# Designing a minibinder against an Aliiglaciecola DUF2845 protein

The surface that the binder covers centres on a short target helix with exposed hydrophobic side chains, bordered by loops and strands carrying charged and polar groups. The target is a DUF2845 domain-containing protein from Aliiglaciecola, and the binder is a helical protein of 70 residues.

Target sequence: MVFNFKRKCILGLCLIFSAGSAYADSMRCGSKLIKTGDSTIDVLLKCGDPNYKEDLSKHQKKHTRVNVERHLYKREKGQLQKILVFHDGVLVEIQNGPRN

Starting binder: DEYEELAKKFNKKDKKVIYAYLKKKLKENGLDGVSKKKYKKLYKLAAKYLAYQALKYGEYNGEKIVKKIQ

This is the structural model for those sequences.
């Protein structure tokens, strides 16, 4: 007697992930896009050096200290400047600044 | 700053982790390589980033930290 265990139920797992409605702003550098969650390395590789950097970590309490940096990208003339906020080397916010 | 000072204390094992991390990031961005000057800058940033994670977890383990940020 031979037991046949050829029943392969291919269970199609349809993982439909609802994209959250809270999209962060982005910054485009050529064909590349910067979004929250990117590291400082990703941003440097995609967009190059910012025009200005500001280290805000000195303004935080010692016991709950998080490294906070703000980078300014002036962009092309006529475009809005972009302010990138990093926490512990991770991009958490992109803000629009004045038009360049 | 204190993160750059901590990053200077990385041993050979930690530096190997940083090099692997940079190799991964370059590949993810479609880059074959970068100038030596740019690579030094990337190394300093990656080392600083690793130091942030070490302080956040209260104990340094480069391999564990890199796995968490992947």
């Amino acid at each position: 007697m031979v037991f046949n265990f050829k029943r392969k139920c291919i269970l199609g797992l349809c993982l439909i992930f609802s994209a959250g409605s809270a999209y962060a702003d982005s910054m485009r550098c050529g064909s590349k896009l910067i979004k929250t969650g990117d590291s400082t390395i990703d941003v440097l590789l995609k967009c190059g050096d910012p025009n200005y950097k500001e280290d805000l970590s000195k303004h935080q309490k010692k016991h709950t200290r998080v490294n906070v940096e703000r980078h300014l990208y002036k962009r092309e003339k006529g475009q809005l400047q972009k302010i990138l906020v990093f926490h512990d080397g991770v991009l958490v916010e992109i803000q629009n600044g004045p038009r360049n | 700053d204190e993160y750059e000072e901590l990053a200077k204390k990385f041993n050979k094992k930690d530096k190997k982790v940083i090099y692997a991390y940079l190799k991964k990031k370059l590949k993810e961005n479609g880059l074959d390589g970068v100038s030596k000057k740019k690579y030094k800058k990337l190394y300093k940033l990656a080392a600083k980033y690793l130091a942030y994670q070490a302080l956040k977890y209260g104990e340094y383990n480069g391999e564990k930290i890199v796995k968490k940020i992947q």

At the outset, the binder's helices 2 and 3 lie against target Ile41, Leu44 and Leu45, with helix 3 continuing toward target Asn67 and Asp88. Every mutation is in the binder, and each mutant is compared with the working design, the best so far. However plausible they seem, the structures and binding effects here are predictions, not measurements.

## The binder's contact helices

Problem: What happens when Leu26→Ile in helix 2 is combined with Tyr39→Asp in helix 3?

Solution: Computed binding goes down sharply, and the mutant cannot be placed reliably on the target. Leu26 had rested against target Leu45, while Tyr39 had no lasting contact. Isoleucine's early branch may fit poorly, or aspartate may destabilize the binder's helix; the pair cannot tell us which.

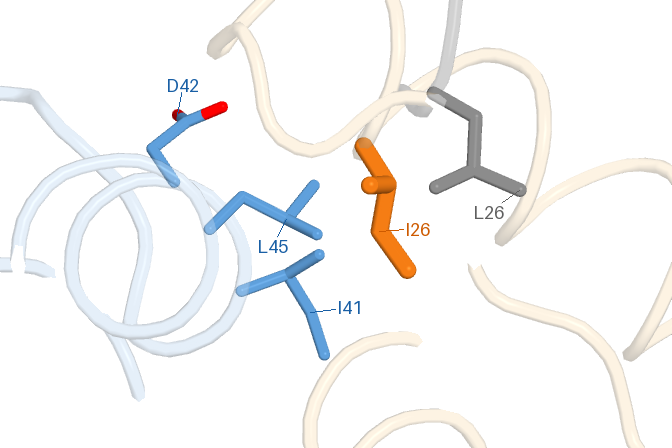
Leu26→Ile, overlaid on the earlier design's pose near target Ile41, Asp42 and Leu45, with the old side chain gray, the new one orange and target residues blue. In every panel, a dashed line is a polar contact in that particular model; only those that persist from model to model count as bonds in the text.

Problem: How does helix 3 respond to Leu42→Phe with Tyr52→Lys?

Solution: The pair is predicted to be damaging. Phe42 keeps target Leu44 and Leu45 but loses target Ile41. Lys52 preserves the hydrogen bond to target Asn67 and gains a salt bridge to target Glu69, yet leaves target Asp88. The new charge pair apparently cannot repay the lost packing.

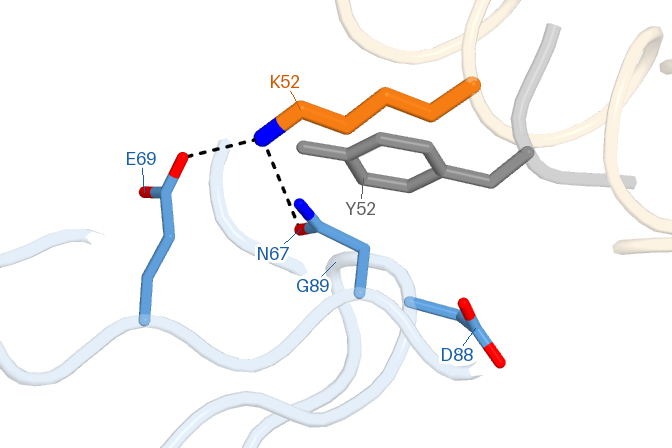
Tyr52→Lys with target Asn67, Glu69, Asp88 and Gly89.

## Helix 3 and the target's loops

Problem: What does Tyr49→Leu do in the middle of helix 3?

Solution: It is predicted to be strongly advantageous, and Leu49 enters the working design. Tyrosine lay across target Asp88, Gly89 and Val90; leucine touches only Gly89, and binder Lys56 loses its salt bridge to target Asp88. Those losses do not explain the gain, though a smaller side chain may let the helix settle more comfortably.

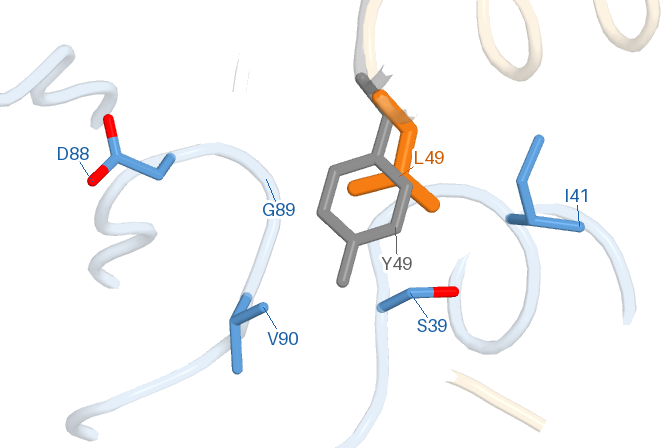
Tyr49→Leu with target Ser39, Ile41, Asp88, Gly89 and Val90.

Problem: And Lys38→Arg with Tyr52→Met, toward opposite ends of that helix?

Solution: Computed binding goes up, and both are carried forward. Arg38, like the lysine, only grazes the target helix. Met52 gives up the hydrogen bond to target Asn67 and the contact with target Gly89, but still lies against target Asn67 and Asp88. Elsewhere, binder Tyr21 gains a hydrogen bond to target Ser39. Flexible methionine may allow better seating, although neither mutation is tested alone.

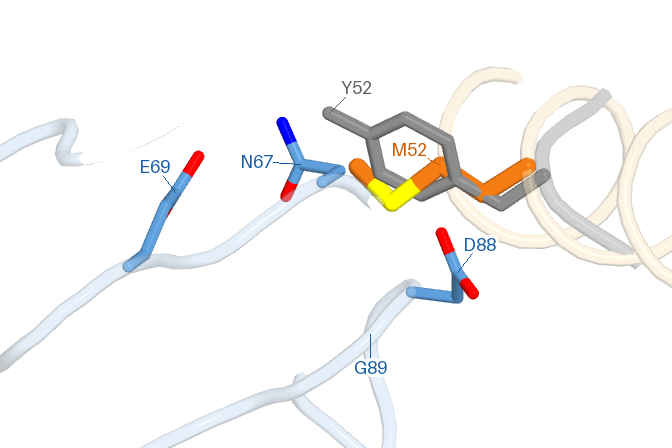
Tyr52→Met with target Asn67, Glu69, Asp88 and Gly89.

Problem: What follows from changing two neighbours, Lys48→His and Leu49→Thr?

Solution: The predicted damage is severe. Shorter and mostly uncharged, histidine loses the salt bridge to target Glu69, while threonine only brushes target Asp88 and Gly89. Either loss could matter, and contacts gained elsewhere do not compensate.

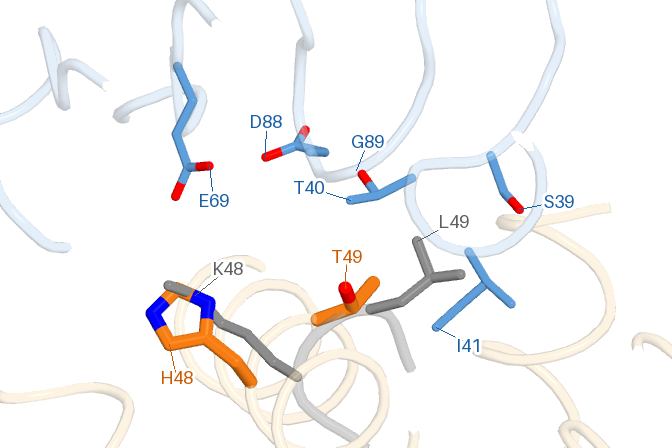
Lys48→His and Leu49→Thr with target Ser39, Ile41, Glu69, Asp88 and Gly89.

Problem: How does Leu49→Phe fare by itself?

Solution: Computed binding goes down. The ring reaches beyond target Gly89 to Ser39, Ile41 and Val90, but binder Tyr21 loses its hydrogen bond to target Ser39, and binder Leu22 leaves target Ile41. The added bulk seems to displace helix 2's contacts, so touching more of the target need not help.

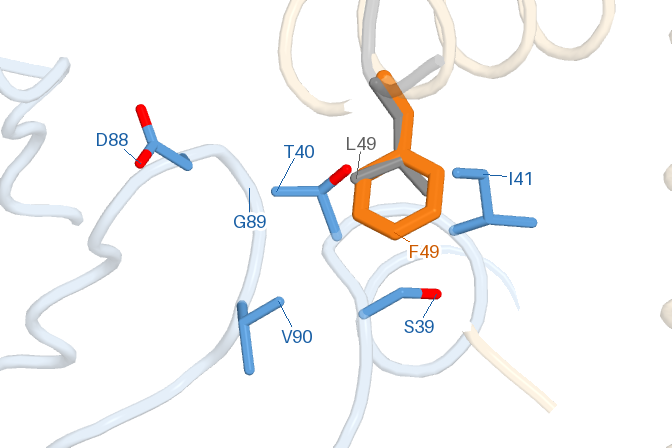
Leu49→Phe with target Ser39, Thr40, Ile41, Asp88, Gly89 and Val90.

Problem: What is the effect of Lys41→Ile with Leu55→Phe, both on helix 3?

Solution: Together they are predicted to be damaging. Isoleucine cannot keep lysine's salt bridge to target Asp49 and hardly reaches target Leu44. Phe55 merely skims target Arg65, where leucine had no regular partner. Binder Arg38 takes over the bridge, but helix 2 loses contacts with target Ser39 and Leu45, which may contribute.

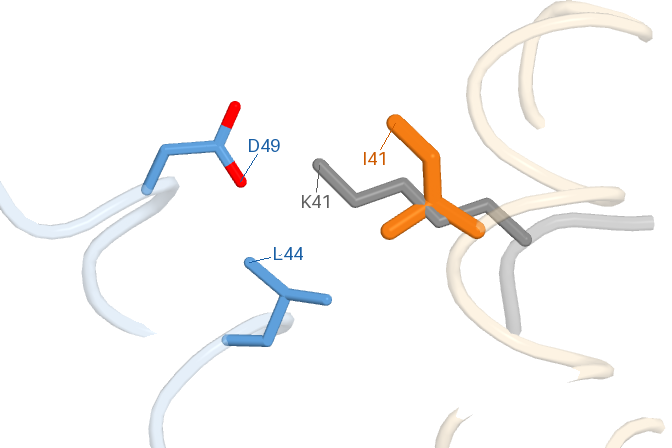
Lys41→Ile with target Leu44 and Asp49.

## The target helix and its surroundings

Problem: What do Lys25→Tyr and Leu26→His do to helix 2?

Solution: Computed binding falls steeply, and no dependable bound arrangement emerges. Lys25 had laid its carbon chain against target Ile41 and paired its charge with target Asp42, while Leu26 covered target Leu45. The mutations remove that charge and put a polar ring beside a hydrophobic partner, both plausible costs.

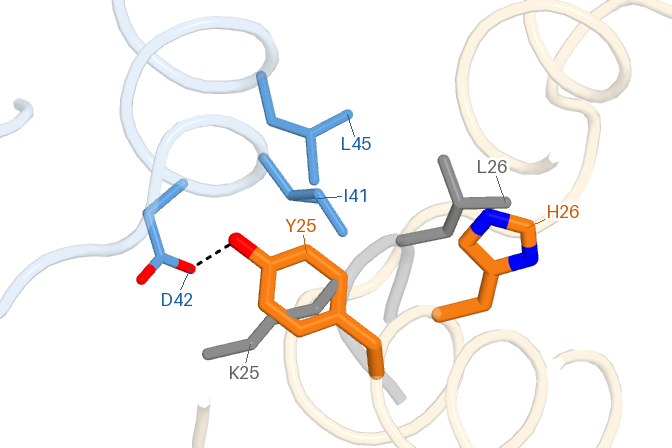
Lys25→Tyr and Leu26→His with target Ile41, Asp42 and Leu45.

Problem: Does Leu55→Ile, late in helix 3, make a difference?

Solution: It is predicted to be tolerated, with essentially no change, and the working design keeps leucine. Neither isomer makes a consistent target contact, which probably explains the indifference.

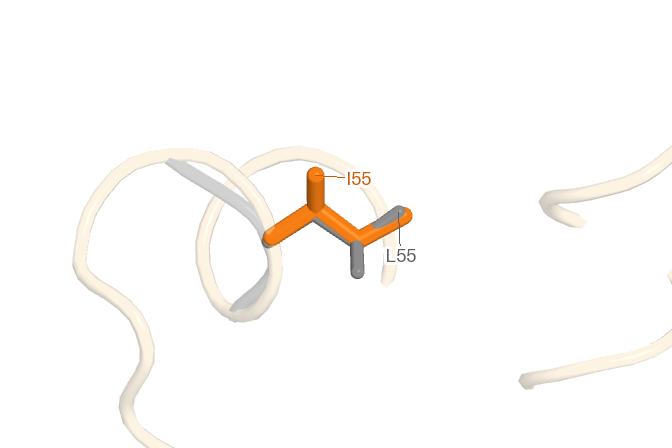
Leu55→Ile, with no target residue near enough to draw.

Problem: What about Lys25→Phe alone?

Solution: This is predicted to be highly damaging, and the binder's placement becomes uncertain. Phenylalanine is hydrophobic enough for target Ile41 but offers no charge to target Asp42. With the mutation isolated, we can infer that this site wants more than a greasy surface.

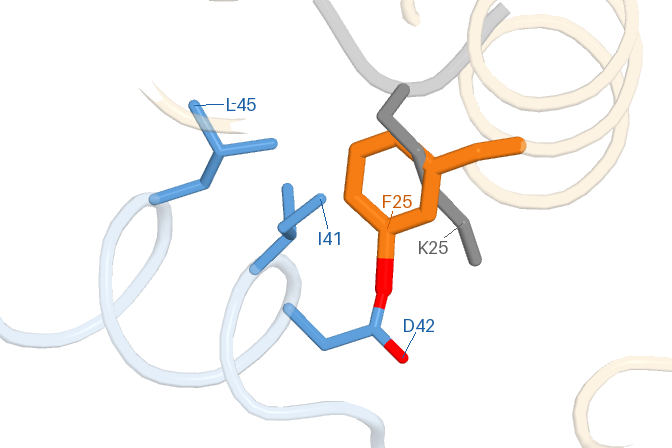
Lys25→Phe with target Ile41, Asp42 and Leu45.

Problem: How does Arg38→Gln, early in helix 3, compare?

Solution: Computed binding holds about level, and Arg38 stays. Arginine only grazed target Leu44 and Leu45, and glutamine has no persistent contact. This hints that Met52 mattered more in the earlier pair, without proving it.

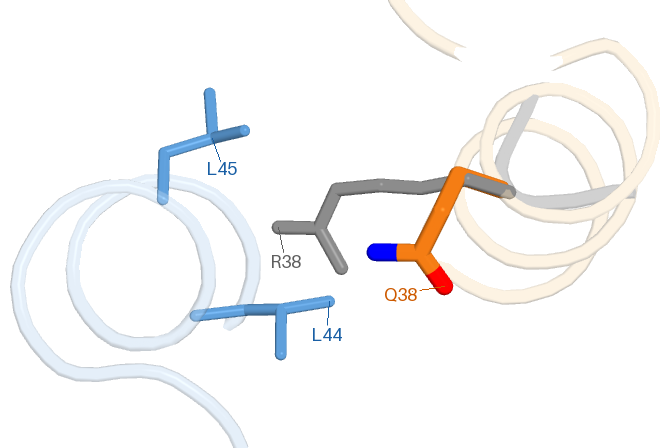
Arg38→Gln with target Leu44 and Leu45.

Problem: What comes of Leu42→Trp with Met52→Ser?

Solution: The combination is predicted to be severely damaging and yields no trustworthy complex. Tryptophan may be too large for leucine's place against target Leu44 and Leu45, and serine too short to span target Asn67 and Asp88 as methionine did. Their separate effects are unknown.

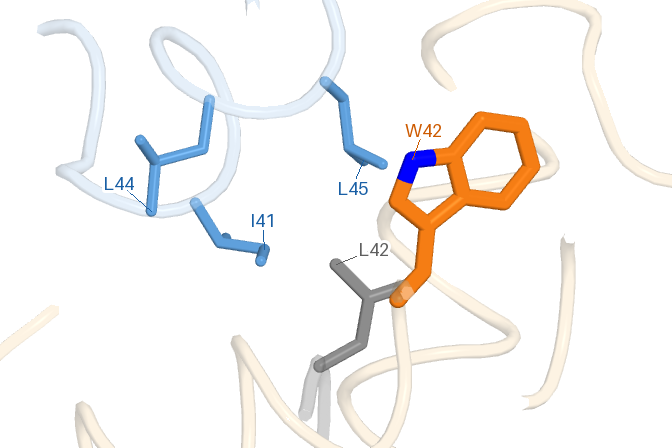
Leu42→Trp with target Ile41, Leu44 and Leu45.

Problem: Back on helix 2, what is the result of Lys25→His with Leu26→Val?

Solution: Computed binding goes down by a wide margin. His25 trades the salt bridge to target Asp42 for a hydrogen bond and leaves target Ile41, while Val26 still touches target Leu45. Binder Lys48 also loses its bridge to target Glu69. A hydrogen bond looks a poor substitute for the charge pair, though valine may share the blame.

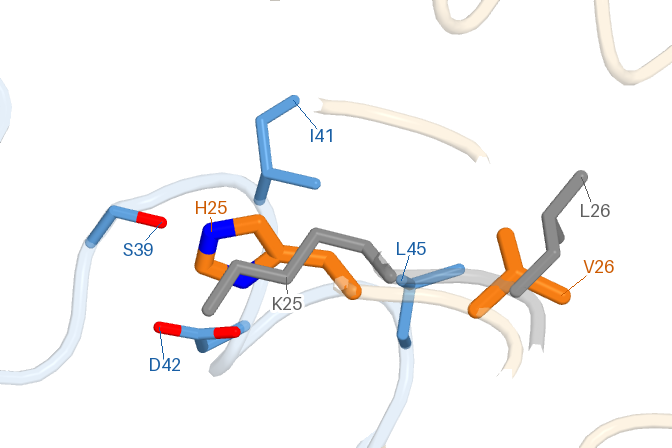
Lys25→His and Leu26→Val with target Ser39, Ile41, Asp42 and Leu45.

Problem: Where do Leu45→Val in the binder's helix 3 and Asn61→Asp in the following loop take us?

Solution: The pair is predicted to be advantageous, and both join the working design. Leucine made only glancing contact with target Ile41 and Leu44, whereas the more compact valine nestles against both. Residue 61 has no stable target contact in either form. The contacts point to valine, but no mutant isolates it.

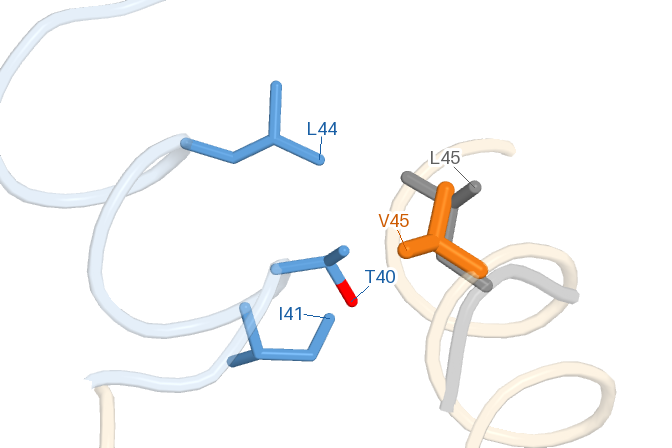
Binder Leu45→Val with target Thr40, Ile41 and Leu44.

## The flanks of the hydrophobic patch

Problem: With Val45 in place, how do Leu49→Phe and Leu55→Ile behave?

Solution: Computed binding goes down. Phe49 adds target Ser39 to its contact with target Gly89, while binder Tyr21 loses both target Ser39 and Ile41. Ile55 stays clear of the target and was tolerated alone, so the ring is the likelier cause.

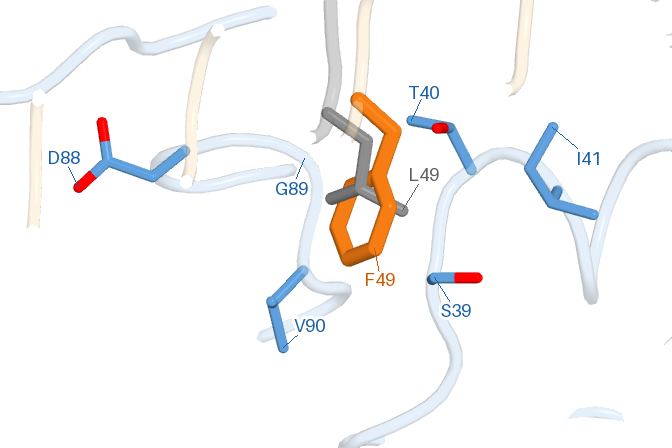
Leu49→Phe with target Ser39, Ile41, Gly89 and their neighbours.

Problem: Suppose Lys25→Arg accompanies Leu49→Phe?

Solution: This too is predicted to be damaging. Arg25 keeps the salt bridge to target Asp42 and the contact with target Ile41, but no longer lies snugly against Asp42. Phe49 reaches target Ser39 and Ile41, again at the apparent expense of binder Tyr21 and Leu22. Arginine's own share is unclear.

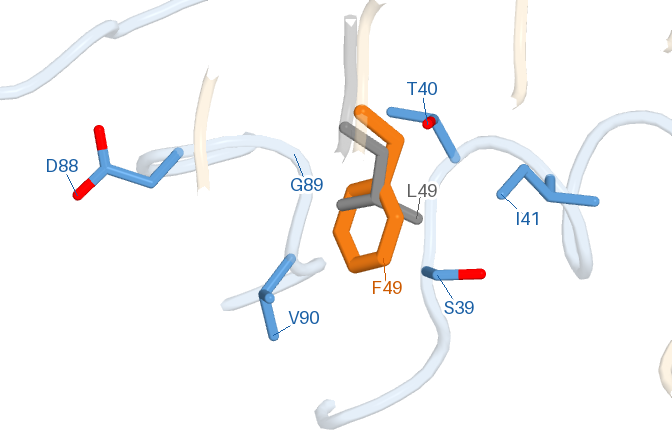
Leu49→Phe beside target Ser39, Ile41, Asp88, Gly89 and Val90.

Problem: And if Lys25→Arg is paired with Leu55→Ile?

Solution: Down goes computed binding. Arg25 again holds the salt bridge but loses close packing with target Asp42, and binder Asn29 leaves target Leu45. Since Ile55 remains away from the target and was neutral earlier, arginine is probably responsible, suggesting that shape matters alongside charge.

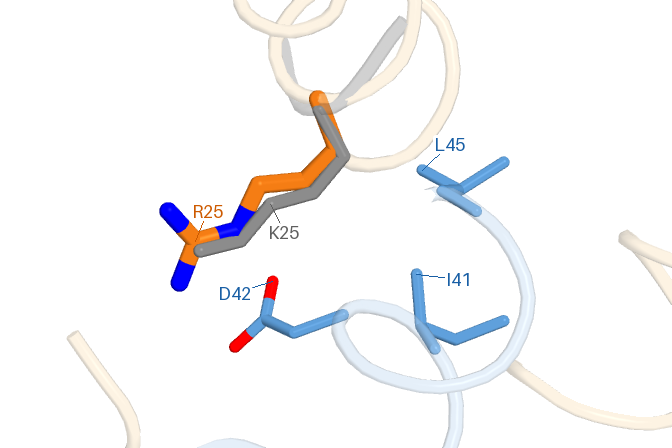
Lys25→Arg with target Ile41, Asp42 and Leu45.

Problem: What does Leu26→Phe do on its own?

Solution: The mutation is predicted to be damaging. Phenylalanine rests against target Leu45 as leucine did, and binder Lys56 even regains its bridge to target Asp88. The contacts offer no clear explanation.

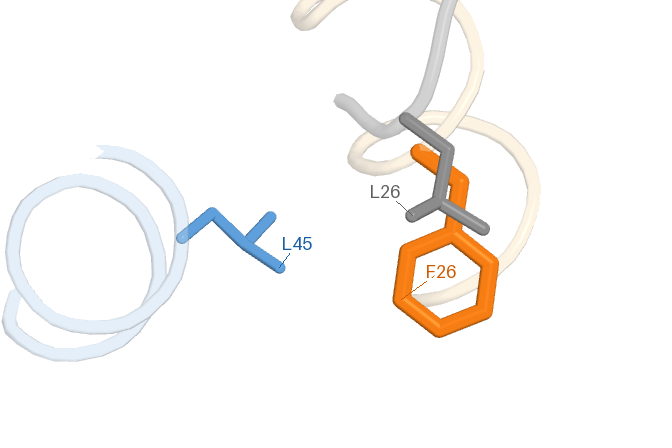
Leu26→Phe with target Leu45.

## The whole interface

The best design carries Lys38→Arg, Leu45→Val, Tyr49→Leu, Tyr52→Met and Asn61→Asp. Its modelled interface is confident, and its computed binding is far above that of the start.

Final binder: DEYEELAKKFNKKDKKVIYAYLKKKLKENGLDGVSKKRYKKLYKVAAKLLAMQALKYGEYDGEKIVKKIQ

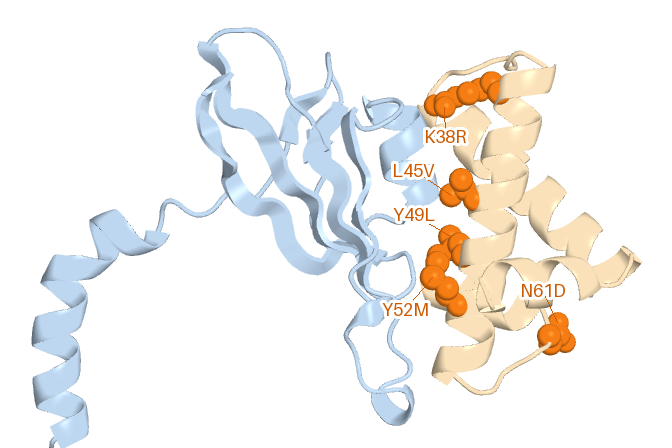
The final complex, with the target pale blue, the binder pale orange and side chains that differ from the start as orange spheres.

The predictions favor covering target Ile41, Leu44 and Leu45 with modest aliphatic side chains: binder Leu22, Leu26, Leu42 and Val45. Beside this patch, they favor Leu49 against target Gly89, flexible Met52 across target Asn67 and Asp88, and room for Tyr21 to hydrogen-bond to target Ser39.

Around the rim, the favored design meets acids with lysines: binder Lys25 with target Asp42, Lys41 with target Asp49, and Lys48 with target Glu69. The evidence is firmest for Lys25, because the others changed only in pairs. Binder positions 38 and 55 appear more forgiving.

The predictions argue against giving up those salt bridges and against aromatic rings at binder positions 25, 26 and 49, and probably 42, even where a ring touches more of the target.